Student: What are we starting from, and how does it sit?

Tutor: The target is a lipocalin/cytosolic fatty-acid binding domain-containing protein from Thioclava sp. SK-1: MRADDTSISSIVLFSPERFSGDWQVLESATQGCHGAPQHWRWDGTSRFTLSGVDCTGIKPTHLGGVAALTGPGARMMPDTGFGREPIWVLWVDQDYRIAVLGTPSGQFGQIIGRKGIEDRPDLRKAAREILEFNGYFPAAIGH

The starting binder is a nanobody: QVQLQESGGGLVQPGGSLRLSCAASGTNLEDSLVGWYRQAPGKERELVASIDDDGSTFYAESVEGRFTISRDNVKNTLYLQMNSLKPEDTAMYYCRDLYTDSWGQGTQVTVSS

The predicted pose of the binder on its target:
Amino acid sequence: MRADDTSISSIVLFSPERFSGDWQVLESATQGCHGAPQHWRWDGTSRFTLSGVDCTGIKPTHLGGVAALTGPGARMMPDTGFGREPIWVLWVDQDYRIAVLGTPSGQFGQIIGRKGIEDRPDLRKAAREILEFNGYFPAAIGH
Amino acid sequence: QVQLQESGGGLVQPGGSLRLSCAASGTNLEDSLVGWYRQAPGKERELVASIDDDGSTFYAESVEGRFTISRDNVKNTLYLQMNSLKPEDTAMYYCRDLYTDSWGQGTQVTVSS
Repeated sequence: MRADDTSISSIVLFSPERFSGDWQVLESATQGCHGAPQHWRWDGTSRFTLSGVDCTGIKPTHLGGVAALTGPGARMMPDTGFGREPIWVLWVDQDYRIAVLGTPSGQFGQIIGRKGIEDRPDLRKAAREILEFNGYFPAAIGH
Repeated sequence: QVQLQESGGGLVQPGGSLRLSCAASGTNLEDSLVGWYRQAPGKERELVASIDDDGSTFYAESVEGRFTISRDNVKNTLYLQMNSLKPEDTAMYYCRDLYTDSWGQGTQVTVSS
């Protein structure tokens, strides 16, 4: 959850090709989701195919379907996954090793990372600060 | 108290098969997302296969088509059928109930000529 009157922004420069691939959930409000896979497979033109574990509800379930890239920046619209919430990448580091996901509605926030991110606790701390600056309460990622 | 007990690991030649079992108590596996993780030496644990409460399955790309997850709701037991085993499948295999965040002790699978 996040504050109702706080603005939220997605990143302006986004490479779906670099975002494509295997991520793991680092932080979410859904119990049991640390290390859960979240896969984003870019089709080269307009959509990601999603698979892995959906860490946005009360309990973990399987993630499926597609998410269409719907506008400038990193704004995606799932057809089934993530509760069909619009998904915005609020931040991604310069090497696409860690990313912050949010929703314009504030329904959830998440921090996802690539293999090897445990060597960079500074990036994980930065990701938490990005969520806070976008108005997310600590509980939105299980804090 | 949730308890998960794996069995069925062992030494097998490349191309061989093994069936892993995970007996559960203190939780109903049919009501949760449950799965198998593996950890090879020097690597992080990875989700290999899972089955959710409606029977939908997930497989890691590296095992799809070779491994089959299933669940016996009467025995409250999770299974992993592992066919066409490769040396890279060598790992400690763990049963996990994701909803309760519970782990078993693990069973070793070694694929070696």

Numbering runs sequentially along each chain, with no antibody scheme. The binder's L33, L98 and Y99 gather around target P60, in a loop running from K59 to H62. In CDR2, S50, D52, S56 and F58 surround target H62, while D53 forms a salt bridge with K59. Binder R96 hydrogen-bonds to the backbone of target G32, and framework L47 rests on target P37.

Every structure and outcome here comes from computation, not from measurement. Each round mutates the best design so far, which we call the template.

Student: What does D31S+F58V do in the first round?

Tutor: It is predicted to be severely damaging. Binder D31, in CDR1, only grazes target K59, but F58 lies against P37, H39, G52 and H62. The variant loses both a charge and a broad aromatic surface, and has no reliable pose, so the two effects cannot be separated.

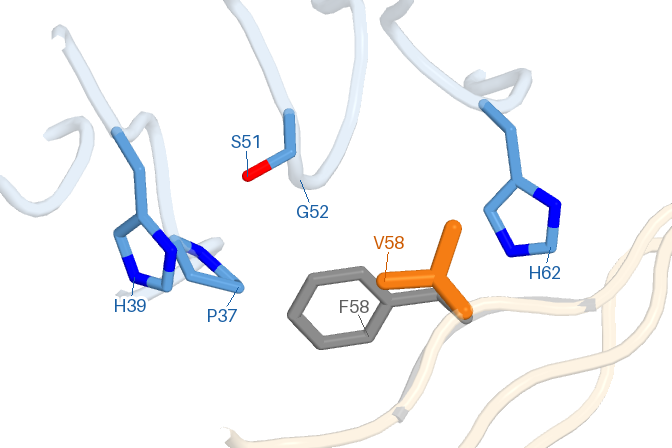
F58V laid onto the template's pose near target P37, H39 and H62, with the old side chain gray, the new one orange and target residues blue. Only one of the repeated predictions is pictured each time, with dashes for its possible hydrogen bonds; some don't hold up in repeat predictions, and the text doesn't count them.

Student: What about D52N+T100S?

Tutor: Predicted affinity falls sharply, leaving no trustworthy pose. Binder D52 sits against target H62, while T100, in CDR3, just brushes Q31. Asparagine keeps aspartate's shape but drops its charge, which may matter beside a histidine, though T100S could also contribute.

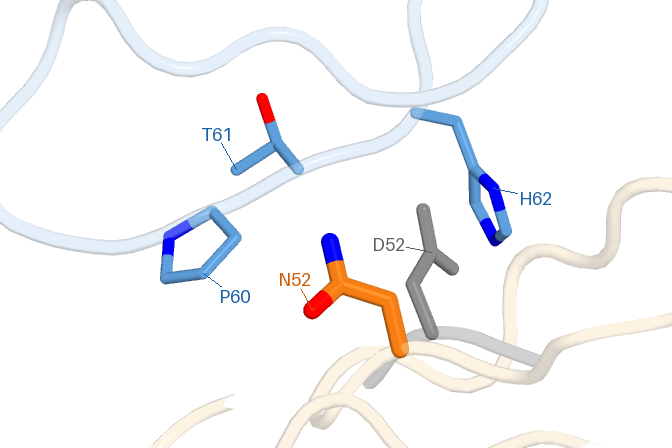
D52N beside target P60, T61 and H62.

Student: And G55D+L98F?

Tutor: The pair is predicted to be advantageous and becomes the template. Binder position 55, in CDR2, makes no lasting target contact before or after. F98, in CDR3, meets target V53 and P60 as leucine did. A larger ring may cover that nonpolar patch better, but neither mutation is tested alone.

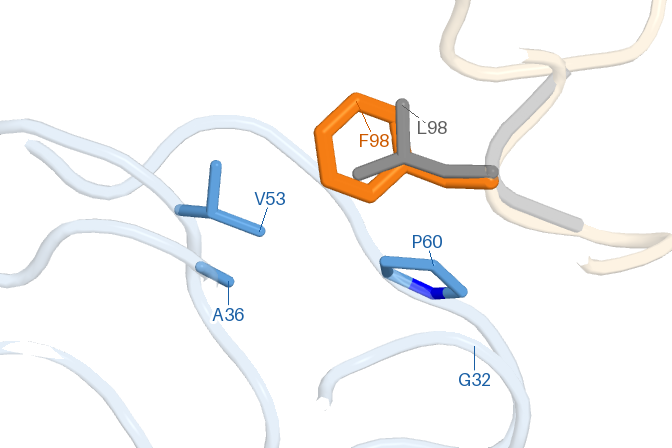
L98F with target G32, A36, V53 and P60.

Student: How does S50R fare?

Tutor: Predicted affinity drops steeply. The binder's small serine hydrogen-bonds to target H62, and with arginine no dependable pose emerges. Probably a long, charged side chain cannot fit where CDR2 closes around the histidine.

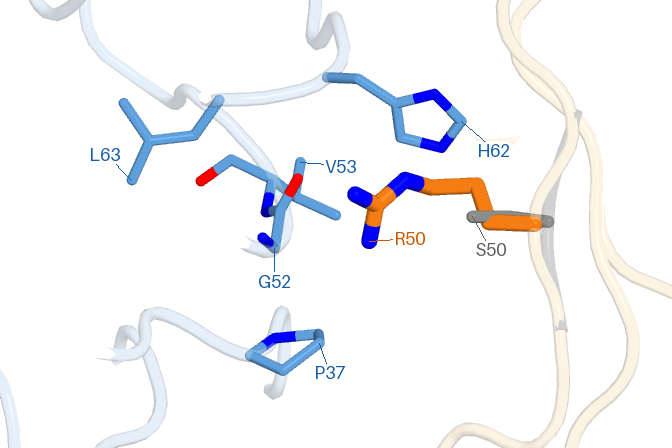
S50R laid onto the template's pose near target P37, V53 and H62.

Student: What happens with T57I+F98Y?

Tutor: It is predicted to be very damaging, and the binder's placement becomes uncertain. T57, in CDR2, hardly reaches target H62, whereas F98 lies on V53 and P60. Tyrosine may push a polar hydroxyl into that greasy patch, although the isoleucine could be responsible too.

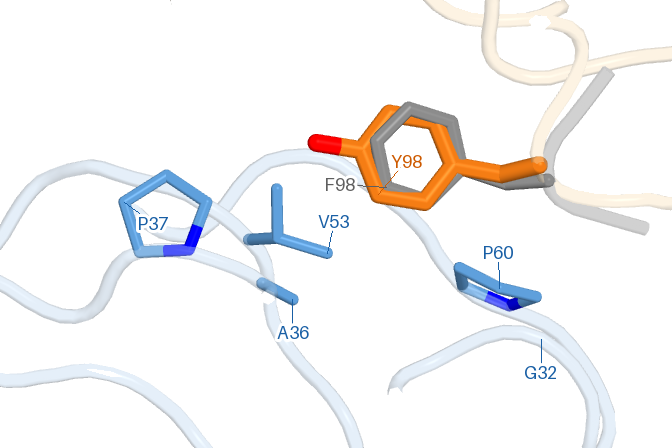
F98Y near target A36, P37, V53 and P60.

Student: What comes of S32D?

Tutor: Predicted affinity rises greatly, and this becomes the template. Neither serine nor aspartate at this CDR1 position holds a steady target contact here. New packing appears elsewhere: binder E44 with target K115, D52 with T61, and Y99 with Q31. The aspartate might settle its loop or attract the target's K59 from a distance, but its own contacts don't explain the gain.

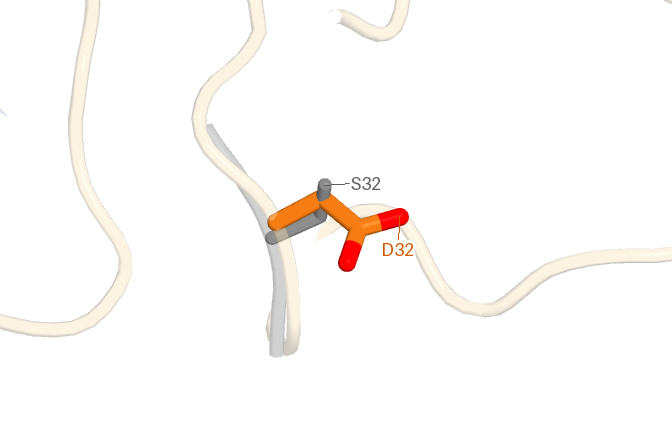
S32D, with no target residue close enough to be drawn.

Student: Where does R96S+Y99R lead?

Tutor: To a large fall in predicted affinity. In the template's CDR3, R96 hydrogen-bonds to the backbone of target G32 and H34. Y99 makes a backbone hydrogen bond to Q31 and lies against Q31, K59 and P60. The variant adopts a different pose, with S96 off the target and R99 merely skimming R41. Two anchors seem to go at once.

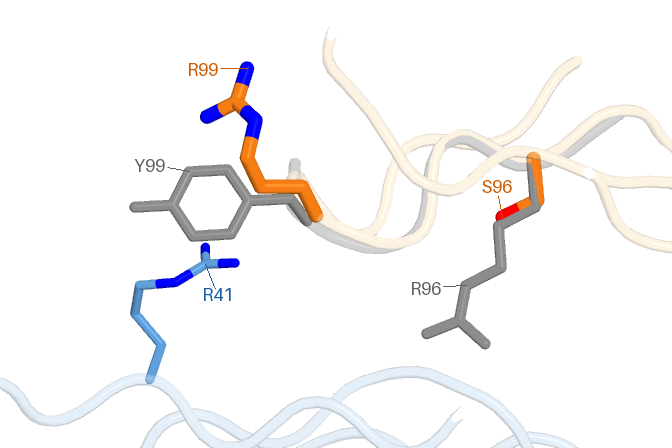
Y99R and R96S near target R41, with the old binder laid onto the new pose.

Student: And R96I alone?

Tutor: That is predicted to be heavily damaging, with no credible pose. Arginine can reach the backbone of target G32 and H34 and donate hydrogen bonds. Isoleucine's side chain is shorter and donates none, which suggests those bonds help hold the binder in place.

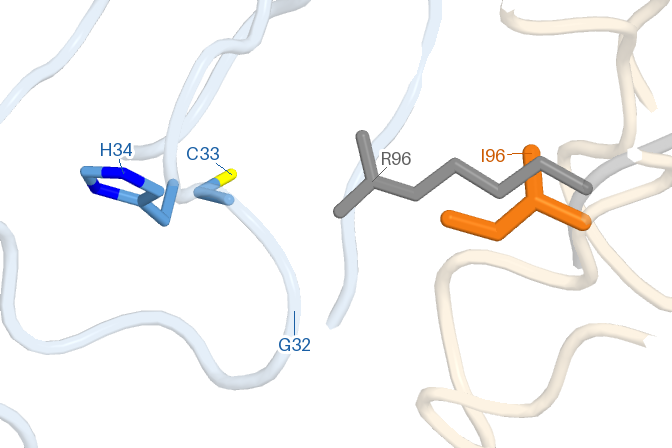
R96I beside target G32, C33 and H34.

Student: What does S56A+Y99F give?

Tutor: A steep drop in predicted affinity. Each mutation removes a hydroxyl. Binder A56 still touches target H62 but loses the serine's side-chain and backbone hydrogen bonds, and D52 parts from T61. F99 keeps the tyrosine's contacts. That points toward position 56, without clearing Y99F.

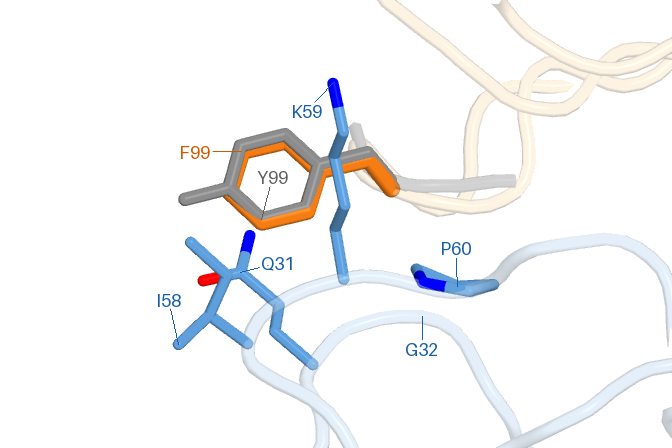
Y99F among target Q31, K59 and P60.

Student: How about D31N?

Tutor: It is predicted to be tolerated, with essentially no change, so the template stays. Binder D31 now makes a backbone hydrogen bond to target K59, and N31 does the same. The negative charge appears dispensable here.

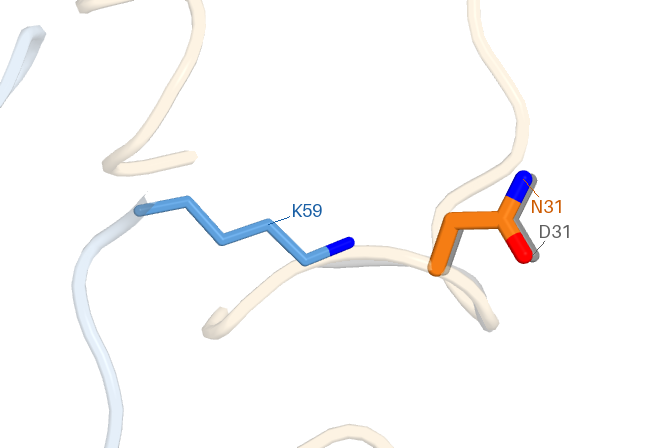
D31N beside target K59.

Student: What is the result of V34T+F58V?

Tutor: Predicted affinity rises, and both mutations enter the template. Binder position 34, in CDR1, stays off the target with either residue. V58 keeps the contact with target H62 but gives up H39 and G52, and S56 loses its backbone hydrogen bond to H62. These losses don't explain an improvement. Still, F58V also appeared in the first round, so its effect may depend on the accompanying mutation or the template.

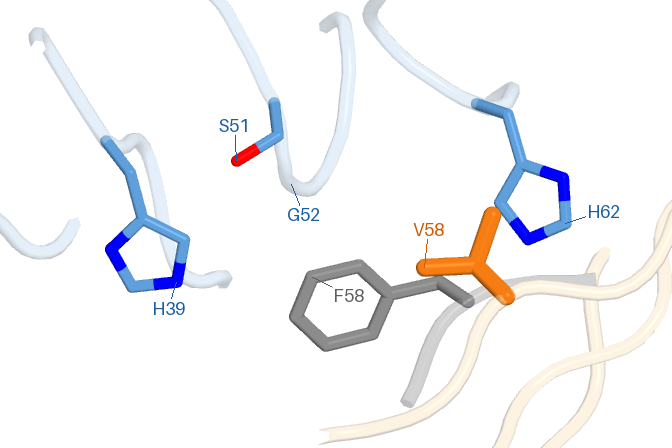
F58V near target H39, G52 and H62.

Student: What does Y99D do?

Tutor: It is predicted to be strongly damaging. The binder's new aspartate forms a salt bridge with target K59 and still touches P60, but loses Q31. Binder D52 also loses its packing with T61 and its hydrogen bond to the H62 backbone. An exposed charge pair apparently cannot replace a ring spanning two target loops.

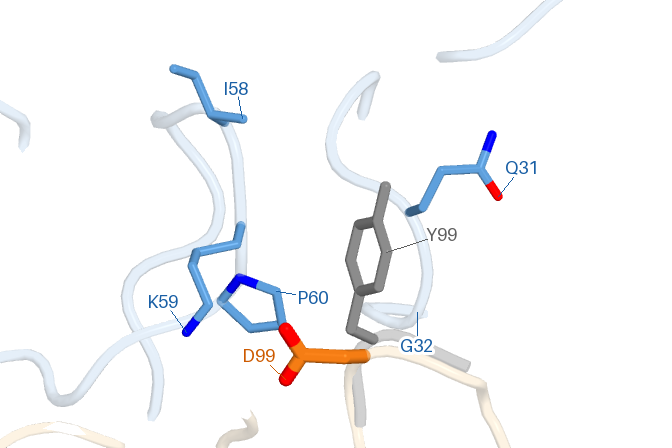
Y99D with target Q31, K59 and P60.

Student: And S56N+F98L?

Tutor: Predicted affinity plunges, and no convincing pose remains. Binder S56 hydrogen-bonds to target H62, and the bulkier asparagine may not fit there. F98 now covers target A36 as well as V53 and P60, and leucine offers less surface. Leucine did hold a pose in the starting design, so it may not be the whole explanation.

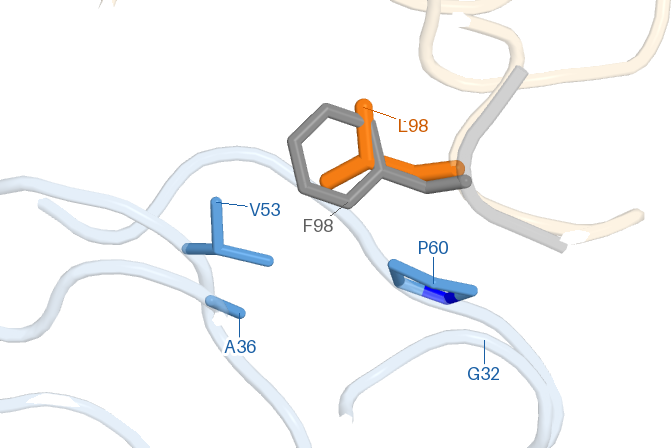
F98L near target A36, V53 and P60.

Student: How does I51H+F98M turn out?

Tutor: It is predicted to be damaging, though less drastically. Binder position 51, in CDR2, only grazes target H62 either way. M98 keeps V53 and P60 but loses A36. In the framework, L47 leaves target P37, while E44 swaps packing for a salt bridge with K115 and moves away from the like-charged E118. Thinner nonpolar packing may outweigh the better charge pairing, or H51 may disturb the binder itself.

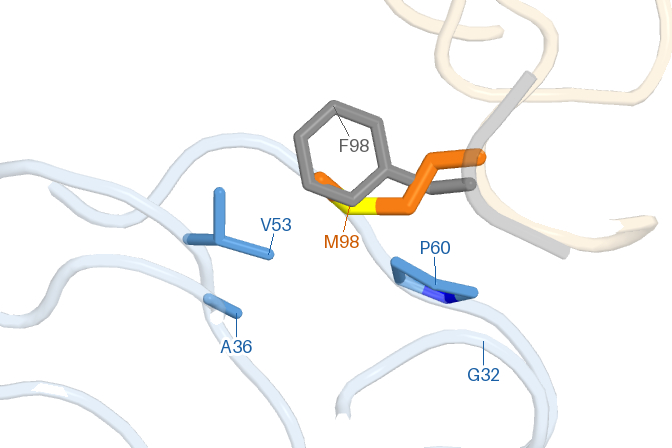
F98M with target A36, V53 and P60.

Student: What about L33N+T100M?

Tutor: Predicted affinity falls a long way, with no reliable pose. Binder L33, in CDR1, nestles against target V53, P60, T61 and H62, while T100 is marginal to Q31. Putting a polar amide in that central spot is the likelier cause, though the mutations come together.

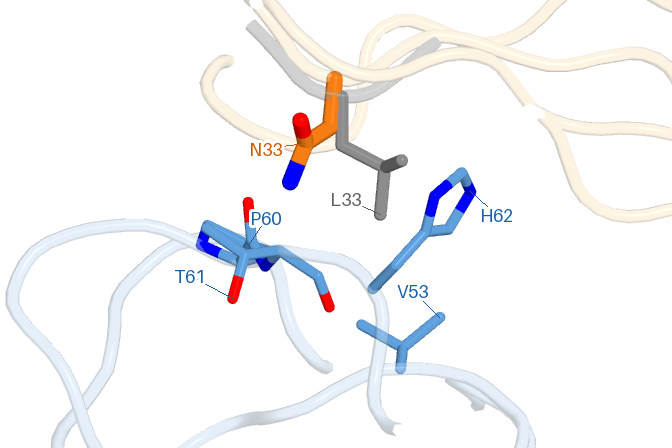
L33N laid onto the template's pose near target V53, P60, T61 and H62.

Student: And D32S+D53S?

Tutor: The pair is predicted to be severely damaging. In this template, binder D32 forms a salt bridge with target K59, and S32 loses it. D53, in CDR2, has no steady contact by now, and S53 only brushes K59. Binder Y99 also lets go of Q31. Together with the earlier gain from S32D, this suggests the aspartate at 32 matters, though two negative charges leave at once.

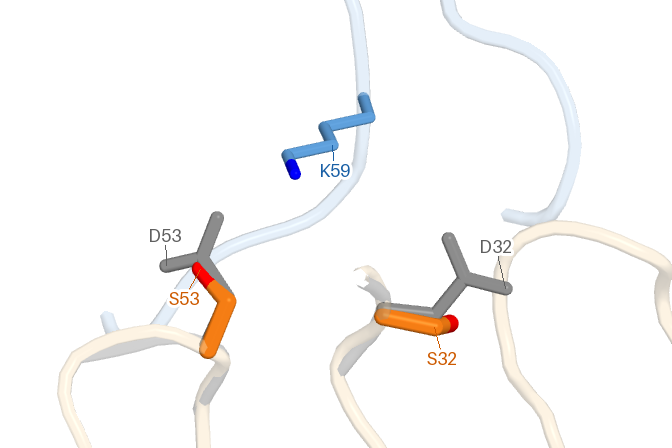
D53S and D32S near target K59.

Student: Which design comes out best overall?

Tutor: The one carrying S32D+V34T+G55D+F58V+L98F, with a confidently modelled interface and much higher predicted affinity than the start: QVQLQESGGGLVQPGGSLRLSCAASGTNLEDDLTGWYRQAPGKERELVASIDDDDSTVYAESVEGRFTISRDNVKNTLYLQMNSLKPEDTAMYYCRDFYTDSWGQGTQVTVSS

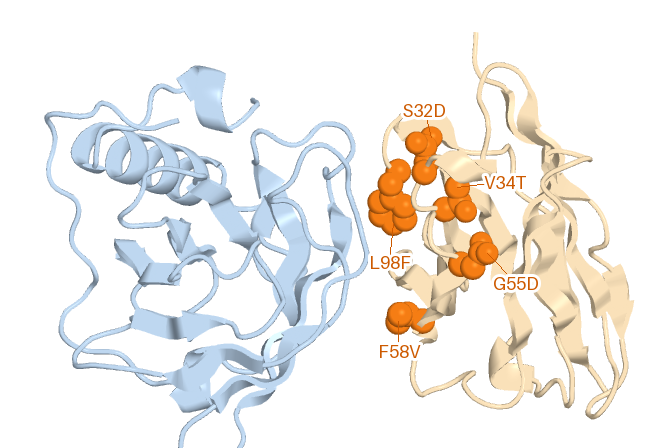
The final complex, with the target pale blue, the binder pale orange and side chains that differ from the start as orange spheres.

Student: So what does this target want from a binder?

Tutor: The predictions favor a nonpolar center, with binder L33 and F98 covering target V53 and P60. Around target H62, they favor compact polar residues, S50, D52 and S56, with valine sufficient at 58. Binder R96 supplies hydrogen bonds to the backbone of target G32 and H34, Y99 spans Q31, K59 and P60, and D32 offers a negative charge to K59. Binder position 31 accepts aspartate or asparagine.

The clearest things to avoid, each seen with a single mutation, are arginine's bulk and charge at 50, a nonpolar replacement for R96, and trading Y99's ring for an acid. Paired mutations also caution, less firmly, against polar groups at 33 or 98 and against altering D52 or S56.